Engineer: What is the target, and which nanobody does the work start from?

Analyst: The target is an SMI1/KNR4 family protein from Flavobacterium, and the sequence may be one domain of it. The binder is a 117-residue nanobody, and both chains are numbered sequentially as shown.

Target sequence: MINIEDSERRLPDNSIVQFEKKWNILLPNNYKVFLNKFNGGIIYDYHPFLNSFNSLVYNENNSLLDDTYEIYCFINKDIEKEFLPIGATHNNNPITLCLKAGKNYGKVIVFYFDRDQEPEIIADSLEALLGVKSMDEI

Starting nanobody: QVQLQESGGGLVQAGGSLRLSCAASGSTSGISLMGWYRQAPGKQRELVAVIAGQITYIADSVKGRFTISRDNAKNTVYLQMDSLRPEDTAVYYCNAKVRGEVLEEYWGQGTQVTVSS

Backbone model:
């Protein structure tokens, strides 16, 4: 498993439900487990893509998921709302969890805004991105 | 509570530049997103620019002419307005969002920008 540091405080009860209601989406169970264990965080060790994860509620060390979602998907509309920007690369490109029904559901996709490059699938699942076989391992 | 104070508005000729500042005071550590809105007489208030961390948005109508930036040490957000046009004439409002367990939204009093031809 990748080493995640500087996560925010543990989420208050119902924080995920409130997020889902606000944005009218359903988060996958694996991501909910992840958020309850690691509310955001930074990857200081080398990773070819992943620099950080966004947090809910608290933002002492991390960008808020609410802000990144609002900016990328609703204000800019550069990314469809089904691509949840759960983190960022070292060059601050959004790393998204695909919530779009179909073959890419649950895949991790980077959108590039610092260069002319198509979005890239960087992991087949959140578990693969983290380097675990199941969320029970975190 | 957060208090927002805008400054830097005024009268400028078309093609000129202005730099708006919005200084935040009070309980500023929880501010996640700041931005600029504008309202011309008889129109609805419209979003001009927002900034959260390193992520920015600039409205299409001013893209390439306006830039938003933030000085965290001063708790201040700036709107650099270049190549100003008469249609940029409006009251410019600073906005801040604090996203704790409850979303709180704060507004400045506004600063007038008038662009003469």
């Amino acid at each position: 498993m990748i080493n995640i540091e500087d996560s925010e405080r543990r989420l208050p009860d119902n924080s995920i439900v409130q997020f889902e209601k606000k944005w009218n989406i359903l988060l996958p169970n694996n991501y909910k487990v992840f958020l309850n264990k690691f509310n955001g965080g930074i990857i200081y060790d080398y990773h070819p893509f992943l620099n950080s994860f966004n947090s809910l509620v608290y933002n002492e060390n991390n960008s808020l998921l609410d802000d990144t979602y609002e900016i990328y998907c609703f204000i800019n509309k550069d990314i469809e709302k089904e691509f949840l920007p759960i983190g960022a690369t070292h060059n601050n490109n959004p790393i998204t969890l695909c919530l779009k029904a179909g073959k890419n559901y649950g895949k991790v996709i980077v959108f590039y805004f610092d260069r002319d490059q198509e979005p890239e699938i960087i992991a087949d699942s959140l578990e693969a991105l983290l380097g675990v076989k199941s969320m029970d391992e975190i | 509570q957060v208090q927002l104070q805008e400054s830097g508005g005024g009268l400028v000729q078309a093609g000129g530049s202005l730099r708006l500042s919005c200084a935040a005071s009070g309980s500023t550590s929880g501010i996640s997103l700041m931005g600029w809105y504008r309202q011309a007489p008889g129109k609805q208030r419209e979003l001009v620019a927002v900034i959260a961390g390193q992520i920015t948005y600039i409205a299409d109508s001013v893209k390439g002419r306006f830039t938003i930036s933030r000085d965290n040490a001063k708790n201040t957000v700036y709107l650099q307005m270049d190549s100003l046009r008469p249609e940029d004439t409006a009251v410019y409002y600073c906005n801040a969002k604090v996203r704790g367990e409850v979303l709180e939204e704060y507004w400045g009093q506004g600063t007038q920008v008038t662009v003469s031809s």

The structures and the binding effects are all computed, by scoring interfaces that a model generates; nothing is measured, and real binding remains unknown.

Engineer: How does the starting design sit?

Analyst: Its three CDRs lean on a helical stretch of the target, Asp66 to Asn76, and the loop before it. In CDR1, Ser32 packs against Leu64 and hydrogen-bonds Asp67, while Leu33 rests on Asp67 and Ile71. In CDR2, Val50, Ile55 and Tyr57 cover a greasy strip of Ile71, Tyr72 and Ile75, helped by framework Leu47. In CDR3, Lys97 forms a salt bridge with Glu70, and Arg99 pairs with Asp67 and Glu70 but also lies near Lys22, which has the same charge. This design is the first running best.

Engineer: The first mutant combines Gly30Asp, Val50Pro, Ile55Ser and Gly100Ala. Val50 packs on Ile71, and Ile55 on Thr68, Ile71 and Tyr72; Gly30 and Gly100 only graze Asn59 and Val57. Should it go into the affinity-maturation round?

Analyst: No; it is predicted to undermine binding badly. The model finds no pose it trusts, so there are no new contacts to read. Losing greasy surface at Ile55 may contribute, but the four mutations can't be separated. The running best stays.

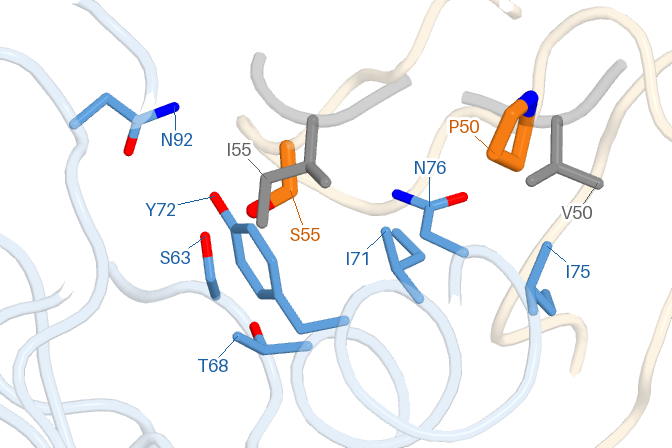
Close-up of Ile55Ser and Val50Pro, with old side chains in gray, new ones in orange and target residues such as Ile71, Tyr72 and Ile75 in blue. Only one of the repeated predictions is pictured each time, with dashes for its possible hydrogen bonds; the discussion ignores those that don't recur across predictions.

Engineer: Next is Gln54Arg alone. Gln54, in CDR2, makes only slight contact with the target's Asn92. How's binding affected?

Analyst: It isn't, really, by the prediction. Arg54 gains a hydrogen bond to Asn92, but through its backbone, so the new side chain seems to add little. The running best stays.

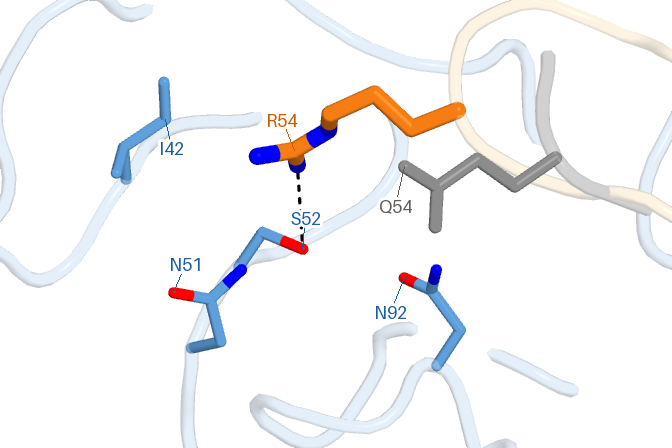
Close-up of Gln54Arg, with target residues Ile42, Asn51, Ser52 and Asn92.

Engineer: Gain, loss or no change from Gly30Ser, Ile31Val, Ser32Gly and Tyr57His together? Gly30 and Ile31 brush Asn59, Ser32 packs on Leu64 and bonds to Asp67, and Tyr57 packs on Ile75 and Asn76.

Analyst: No change is predicted. Gly32 gives up both of the serine's contacts, and Arg99 loses its packing on Asp67. His57 keeps Asn76, now with a hydrogen bond, but leaves Ile75. Being polar and aromatic, histidine may partly stand in for tyrosine. The running best is still the starting design.

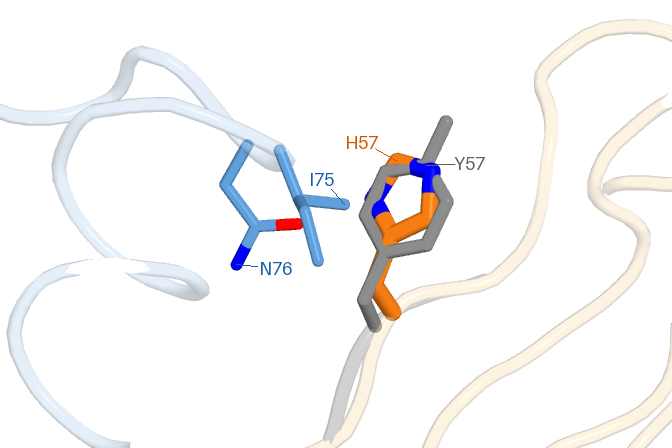
Close-up of Tyr57His, with target residues Ile75 and Asn76.

Engineer: Should Ser32Thr, Tyr57Leu, Arg99Tyr and Gly100Ser go into the affinity-maturation round? Ser32 and Tyr57 have the roles just described, Arg99 holds its salt bridges to Asp67 and Glu70, and Gly100 grazes Val57.

Analyst: No; the mutant is expected to bind far worse. Again no trustworthy pose emerges. Arg99Tyr removes a charge that faces two acids and puts a bulky ring there, which may hurt, though the blame can't be assigned within the group. The running best stays.

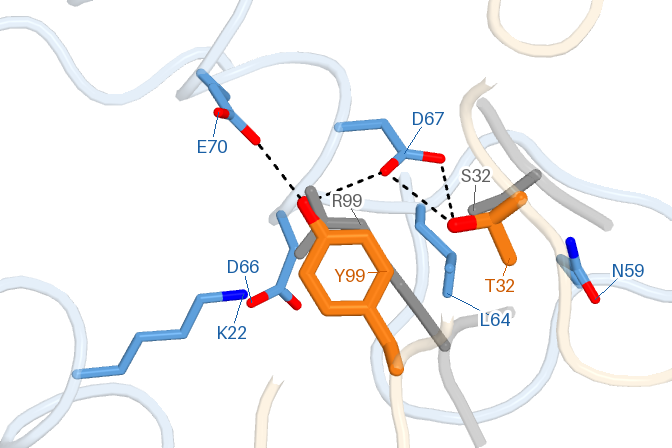
Close-up of Arg99Tyr and Ser32Thr, with target residues including Lys22, Leu64, Asp67 and Glu70.

Engineer: How's binding affected by Glu101Asn? That CDR3 glutamate makes only light contact with Pro12 and Gln18 of the target.

Analyst: Negatively, by the prediction, and the loss is plain. The model no longer settles on a confident pose. Such light contacts don't explain why this glutamate matters. The running best keeps it.

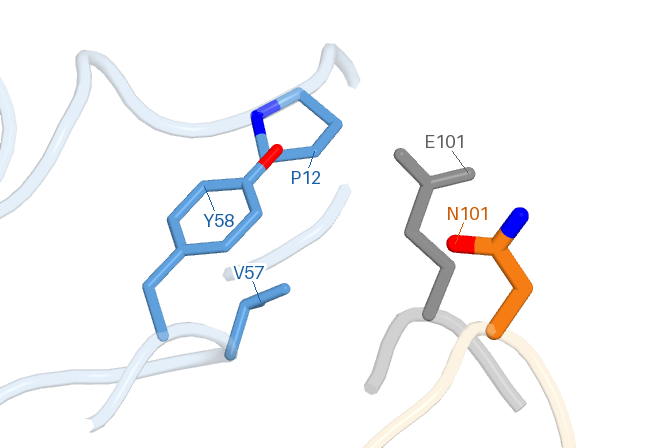
Close-up of Glu101Asn laid onto the earlier design's pose, with target residues Pro12, Val57 and Tyr58.

Engineer: Back to CDR2: gain, loss or no change from Gln54Gly, which strips the side chain that grazes Asn92?

Analyst: No change, as modelled. Gly54 still grazes Asn92, although Leu47 loses its packing on Ile75. The glutamine side chain probably does little in this design. The running best stays.

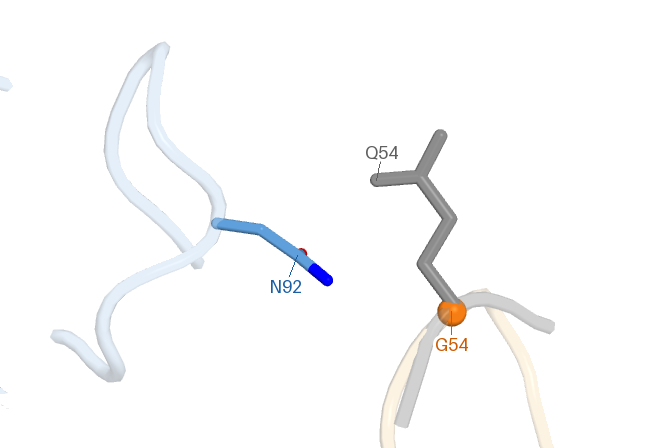
Close-up of Gln54Gly, with target residue Asn92.

Engineer: Should a mutant with Gly30Asp, Leu33Glu, Lys97Pro and Gly100Lys go into the affinity-maturation round? Leu33 packs on Asp67 and Ile71, Lys97 pairs with Glu70, and the two glycines make only slight contact.

Analyst: No; predicted binding drops sharply, with no reliable pose. Leu33Glu brings a negative charge toward an acidic patch, and Lys97Pro removes a positive one. That reversal is a likely cause, but the set doesn't isolate it. The running best stays.

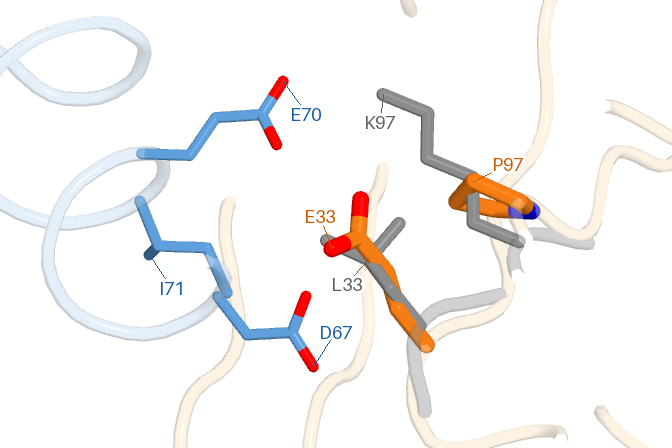
Close-up of Leu33Glu and Lys97Pro laid onto the earlier design's pose, with target residues Asp67, Glu70 and Ile71.

Engineer: How's binding affected by Arg99Ala on its own? It deletes the salt bridges to Asp67 and Glu70, along with the packing on Leu64, Asp66 and Asp67.

Analyst: Positively, and by a large margin in the prediction. Ala99 packs on Asn59 and Leu64. Nearby, the backbones of Gly30 and Gly100 gain hydrogen bonds to Asn59 and to the backbone of Val57. A small side chain may let the loops fit more closely, which would outweigh the lost charge pairs. Arg99Ala is carried forward in the new running best.

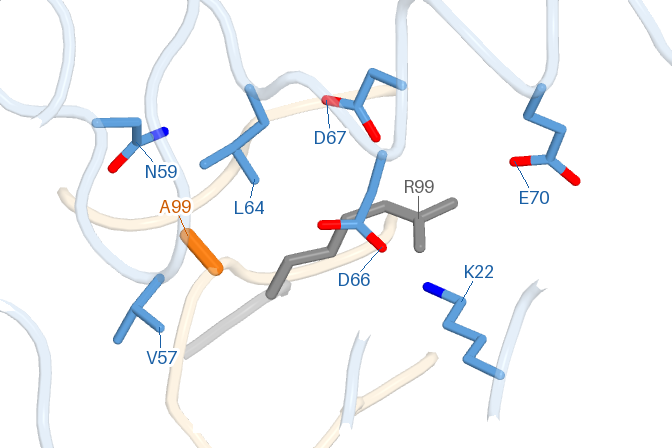
Close-up of Arg99Ala, with target residues including Lys22, Asn59, Leu64, Asp67 and Glu70.

Engineer: On that background, gain, loss or no change from Gly53Arg? Gly53, in CDR2, has no steady contact with the target.

Analyst: A gain, and a clear one, is predicted. The side chain of Arg53 hydrogen-bonds the backbone of Asn59, Glu60 and Asn62 and packs along Asn61, Asn62 and Ser63. Gln54 also gains hydrogen bonds to Ser52 and Ser63, while Ala52 loses its packing on Asp67. A long, polar side chain plausibly suits this polar loop. The running best now carries Arg99Ala and Gly53Arg.

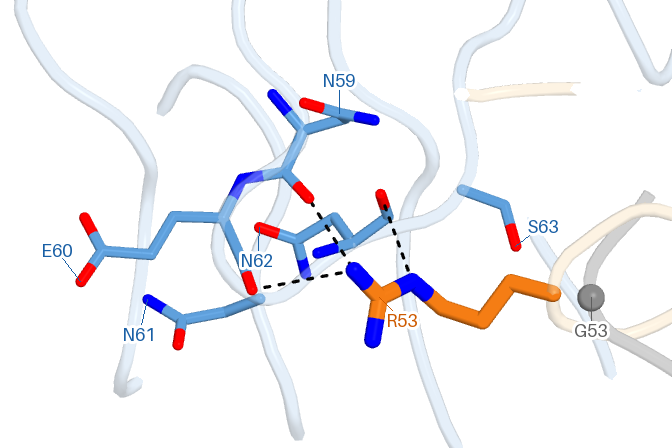
Close-up of Gly53Arg, with target residues Asn59, Glu60, Asn61, Asn62 and Ser63.

Engineer: Should Ser29Arg go into the affinity-maturation round? Ser29, in CDR1, just brushes Asn59.

Analyst: Optional; predicted binding is about the same. Arg29 touches Asn59 and Glu60 only lightly, and Leu103 loses its packing on Asp66. Opposite charge near Glu60 seems to count for little without a firm contact. The running best stays.

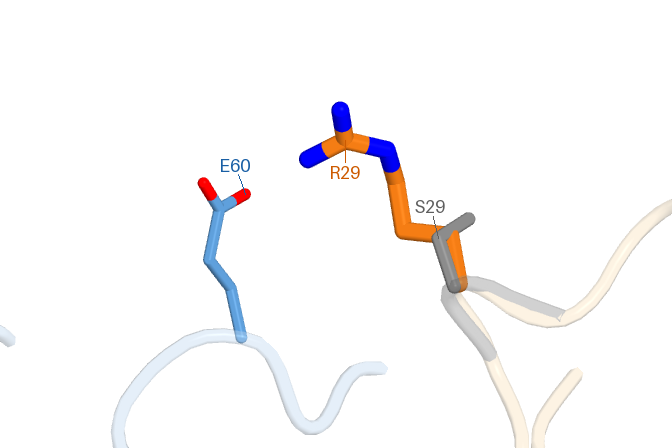
Close-up of Ser29Arg, with target residue Glu60.

Engineer: How's binding affected by Gly100Asn? Gly100 now has that backbone-to-backbone hydrogen bond with Val57.

Analyst: Negatively, according to the model. The bond to Val57 survives and Leu103 gains packing on Lys22, but Gln54 loses its hydrogen bond to Ser52. These modest shifts don't fully explain the loss; the added side chain may simply crowd the spot. The running best keeps Gly100.

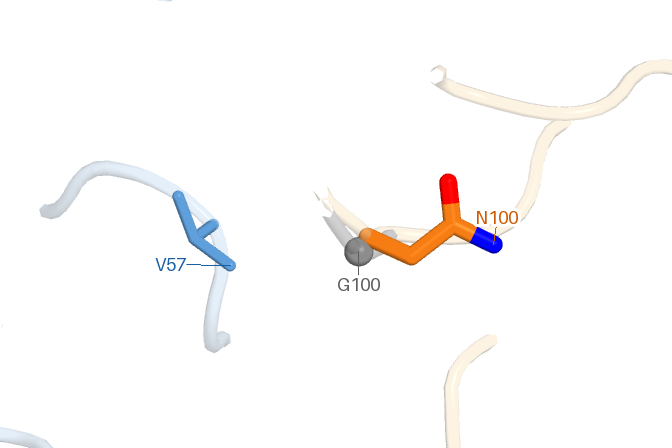
Close-up of Gly100Asn, with target residue Val57.

Engineer: Gain, loss or no change from Lys97Arg, where Lys97 pairs with Glu70?

Analyst: No change is predicted. Arg97 makes the same salt bridge, and Leu33 loses its packing on Ile71. Swapping one positive residue for another likely preserves what matters here. The running best stays.

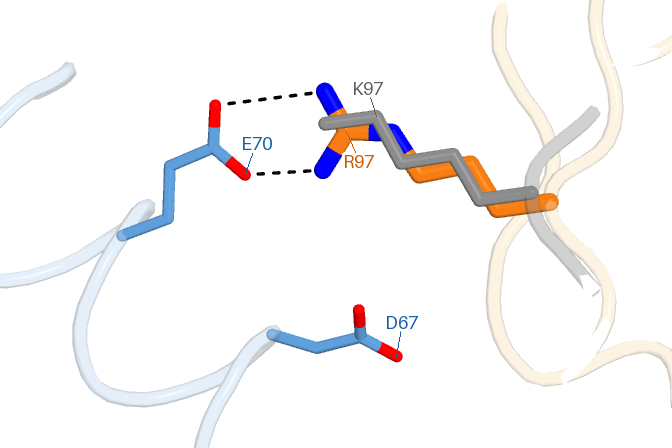
Close-up of Lys97Arg, with target residues Asp67 and Glu70.

Engineer: Should Arg53Gln, Ile55Glu, Tyr57Leu and Leu103Ile go into the affinity-maturation round together? Arg53 grips the 59–63 loop, Ile55 packs on Ile71 and Tyr72, Tyr57 on Ile75 and Asn76, and Leu103 on Asp66.

Analyst: No; it is predicted to weaken binding severely. Gln53 keeps only the hydrogen bond to the Asn59 backbone and packing on Ser63. Glu55 bonds to Ser63 and Thr68 but leaves Ile71. Leu57 still packs on Ile71, Ile75 and Asn76, and Ile103 on Asp66. Gln54 loses its hydrogen bonds and its packing on Asn92. Placing a charge on the greasy strip is a likely problem, though the mutations aren't separated. The running best stays.

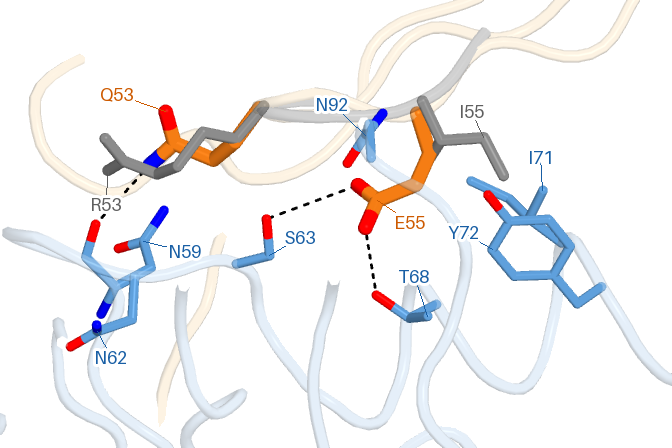
Close-up of Arg53Gln and Ile55Glu, with target residues including Asn59, Asn62, Ser63, Ile71 and Tyr72.

Engineer: How's binding affected by Ser29Arg, Gly30Ser, Leu33Arg and Lys97Arg as a set? Ser29 brushes Asn59, Gly30 bonds to it through its backbone, Leu33 packs on Asp67 and Ile71, and Lys97 pairs with Glu70.

Analyst: Positively, and plainly so in the prediction. Arg33 packs on Asp67 and forms a salt bridge with Glu70; Arg97 now pairs with both acids, despite lying near Lys22. Arg29 and Ser30 make only light contact, and the Gly30 bond is gone. More positive charge facing Asp67 and Glu70 is the likely benefit. Ser29Arg and Lys97Arg each look neutral alone, but no mutant isolates Leu33Arg or Gly30Ser. All four join Arg99Ala and Gly53Arg in the running best.

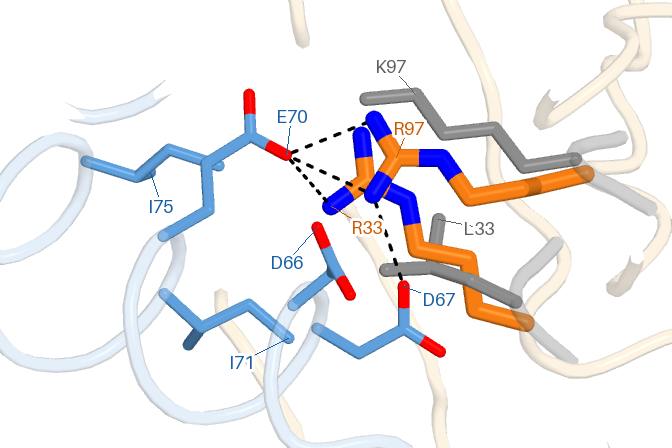
Close-up of Leu33Arg and Lys97Arg, with target residues Asp66, Asp67, Glu70, Ile71 and Ile75.

Engineer: Gain, loss or no change from reverting position 29 with Arg29Ser? Arg29 lightly touches Asn59 and Glu60.

Analyst: No change is predicted. Ser29 still brushes Asn59 and loses only the light touch on Glu60. This fits the earlier result at this position: the side chain seems to matter little. The running best keeps Arg29.

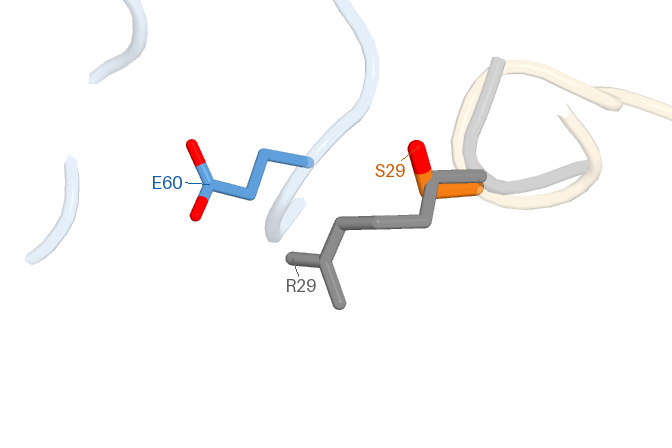
Close-up of Arg29Ser, with target residue Glu60.

Engineer: Which design is best overall, then?

Analyst: The one carrying Ser29Arg, Gly30Ser, Leu33Arg, Gly53Arg, Lys97Arg and Arg99Ala. It is predicted to bind far better than the start, with a confidently modelled interface.

Final nanobody: QVQLQESGGGLVQAGGSLRLSCAASGSTRSISRMGWYRQAPGKQRELVAVIARQITYIADSVKGRFTISRDNAKNTVYLQMDSLRPEDTAVYYCNARVAGEVLEEYWGQGTQVTVSS

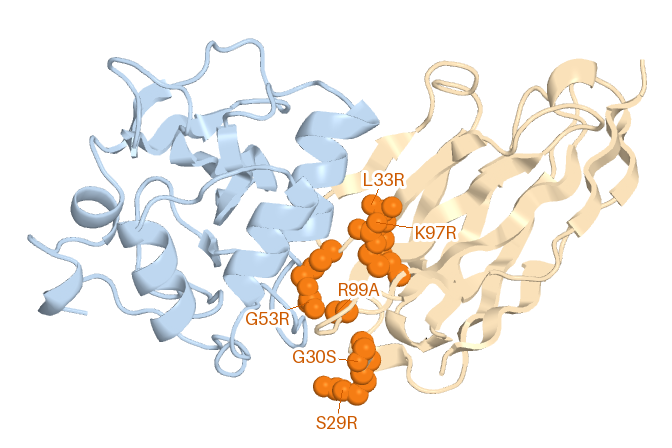
The whole final complex, with the target in pale blue, the binder in pale orange and the side chains that differ from the start as orange spheres.

Engineer: What does this target want from a binder?

Analyst: The predictions favor three kinds of surface. Facing Asp67 and Glu70, they favor positive charge at positions 33 and 97; Glu33 and Pro97 appear only in a failed group. Facing Ile71, Tyr72 and Ile75, they favor keeping Val50, Ile55 and Tyr57, since the groups that put serine or glutamate at 55, or leucine at 57, all fail, though His57 is tolerated in one group. Facing the polar 59–63 loop, they favor a long, polar side chain at 53, and arginine is the one with support.

CDR3 needs restraint. Alanine at 99 gives the largest single gain, even though it gives up salt bridges, so counting charge pairs can mislead. Gly100 is best left alone: asparagine hurts by itself, and alanine, serine and lysine occur only in failed groups. Glu101 is also worth keeping, for reasons the contacts don't show. Position 29 looks free to vary, as does 54, although 54 is tested only before Arg53 arrives and Gln54 gains its hydrogen bonds.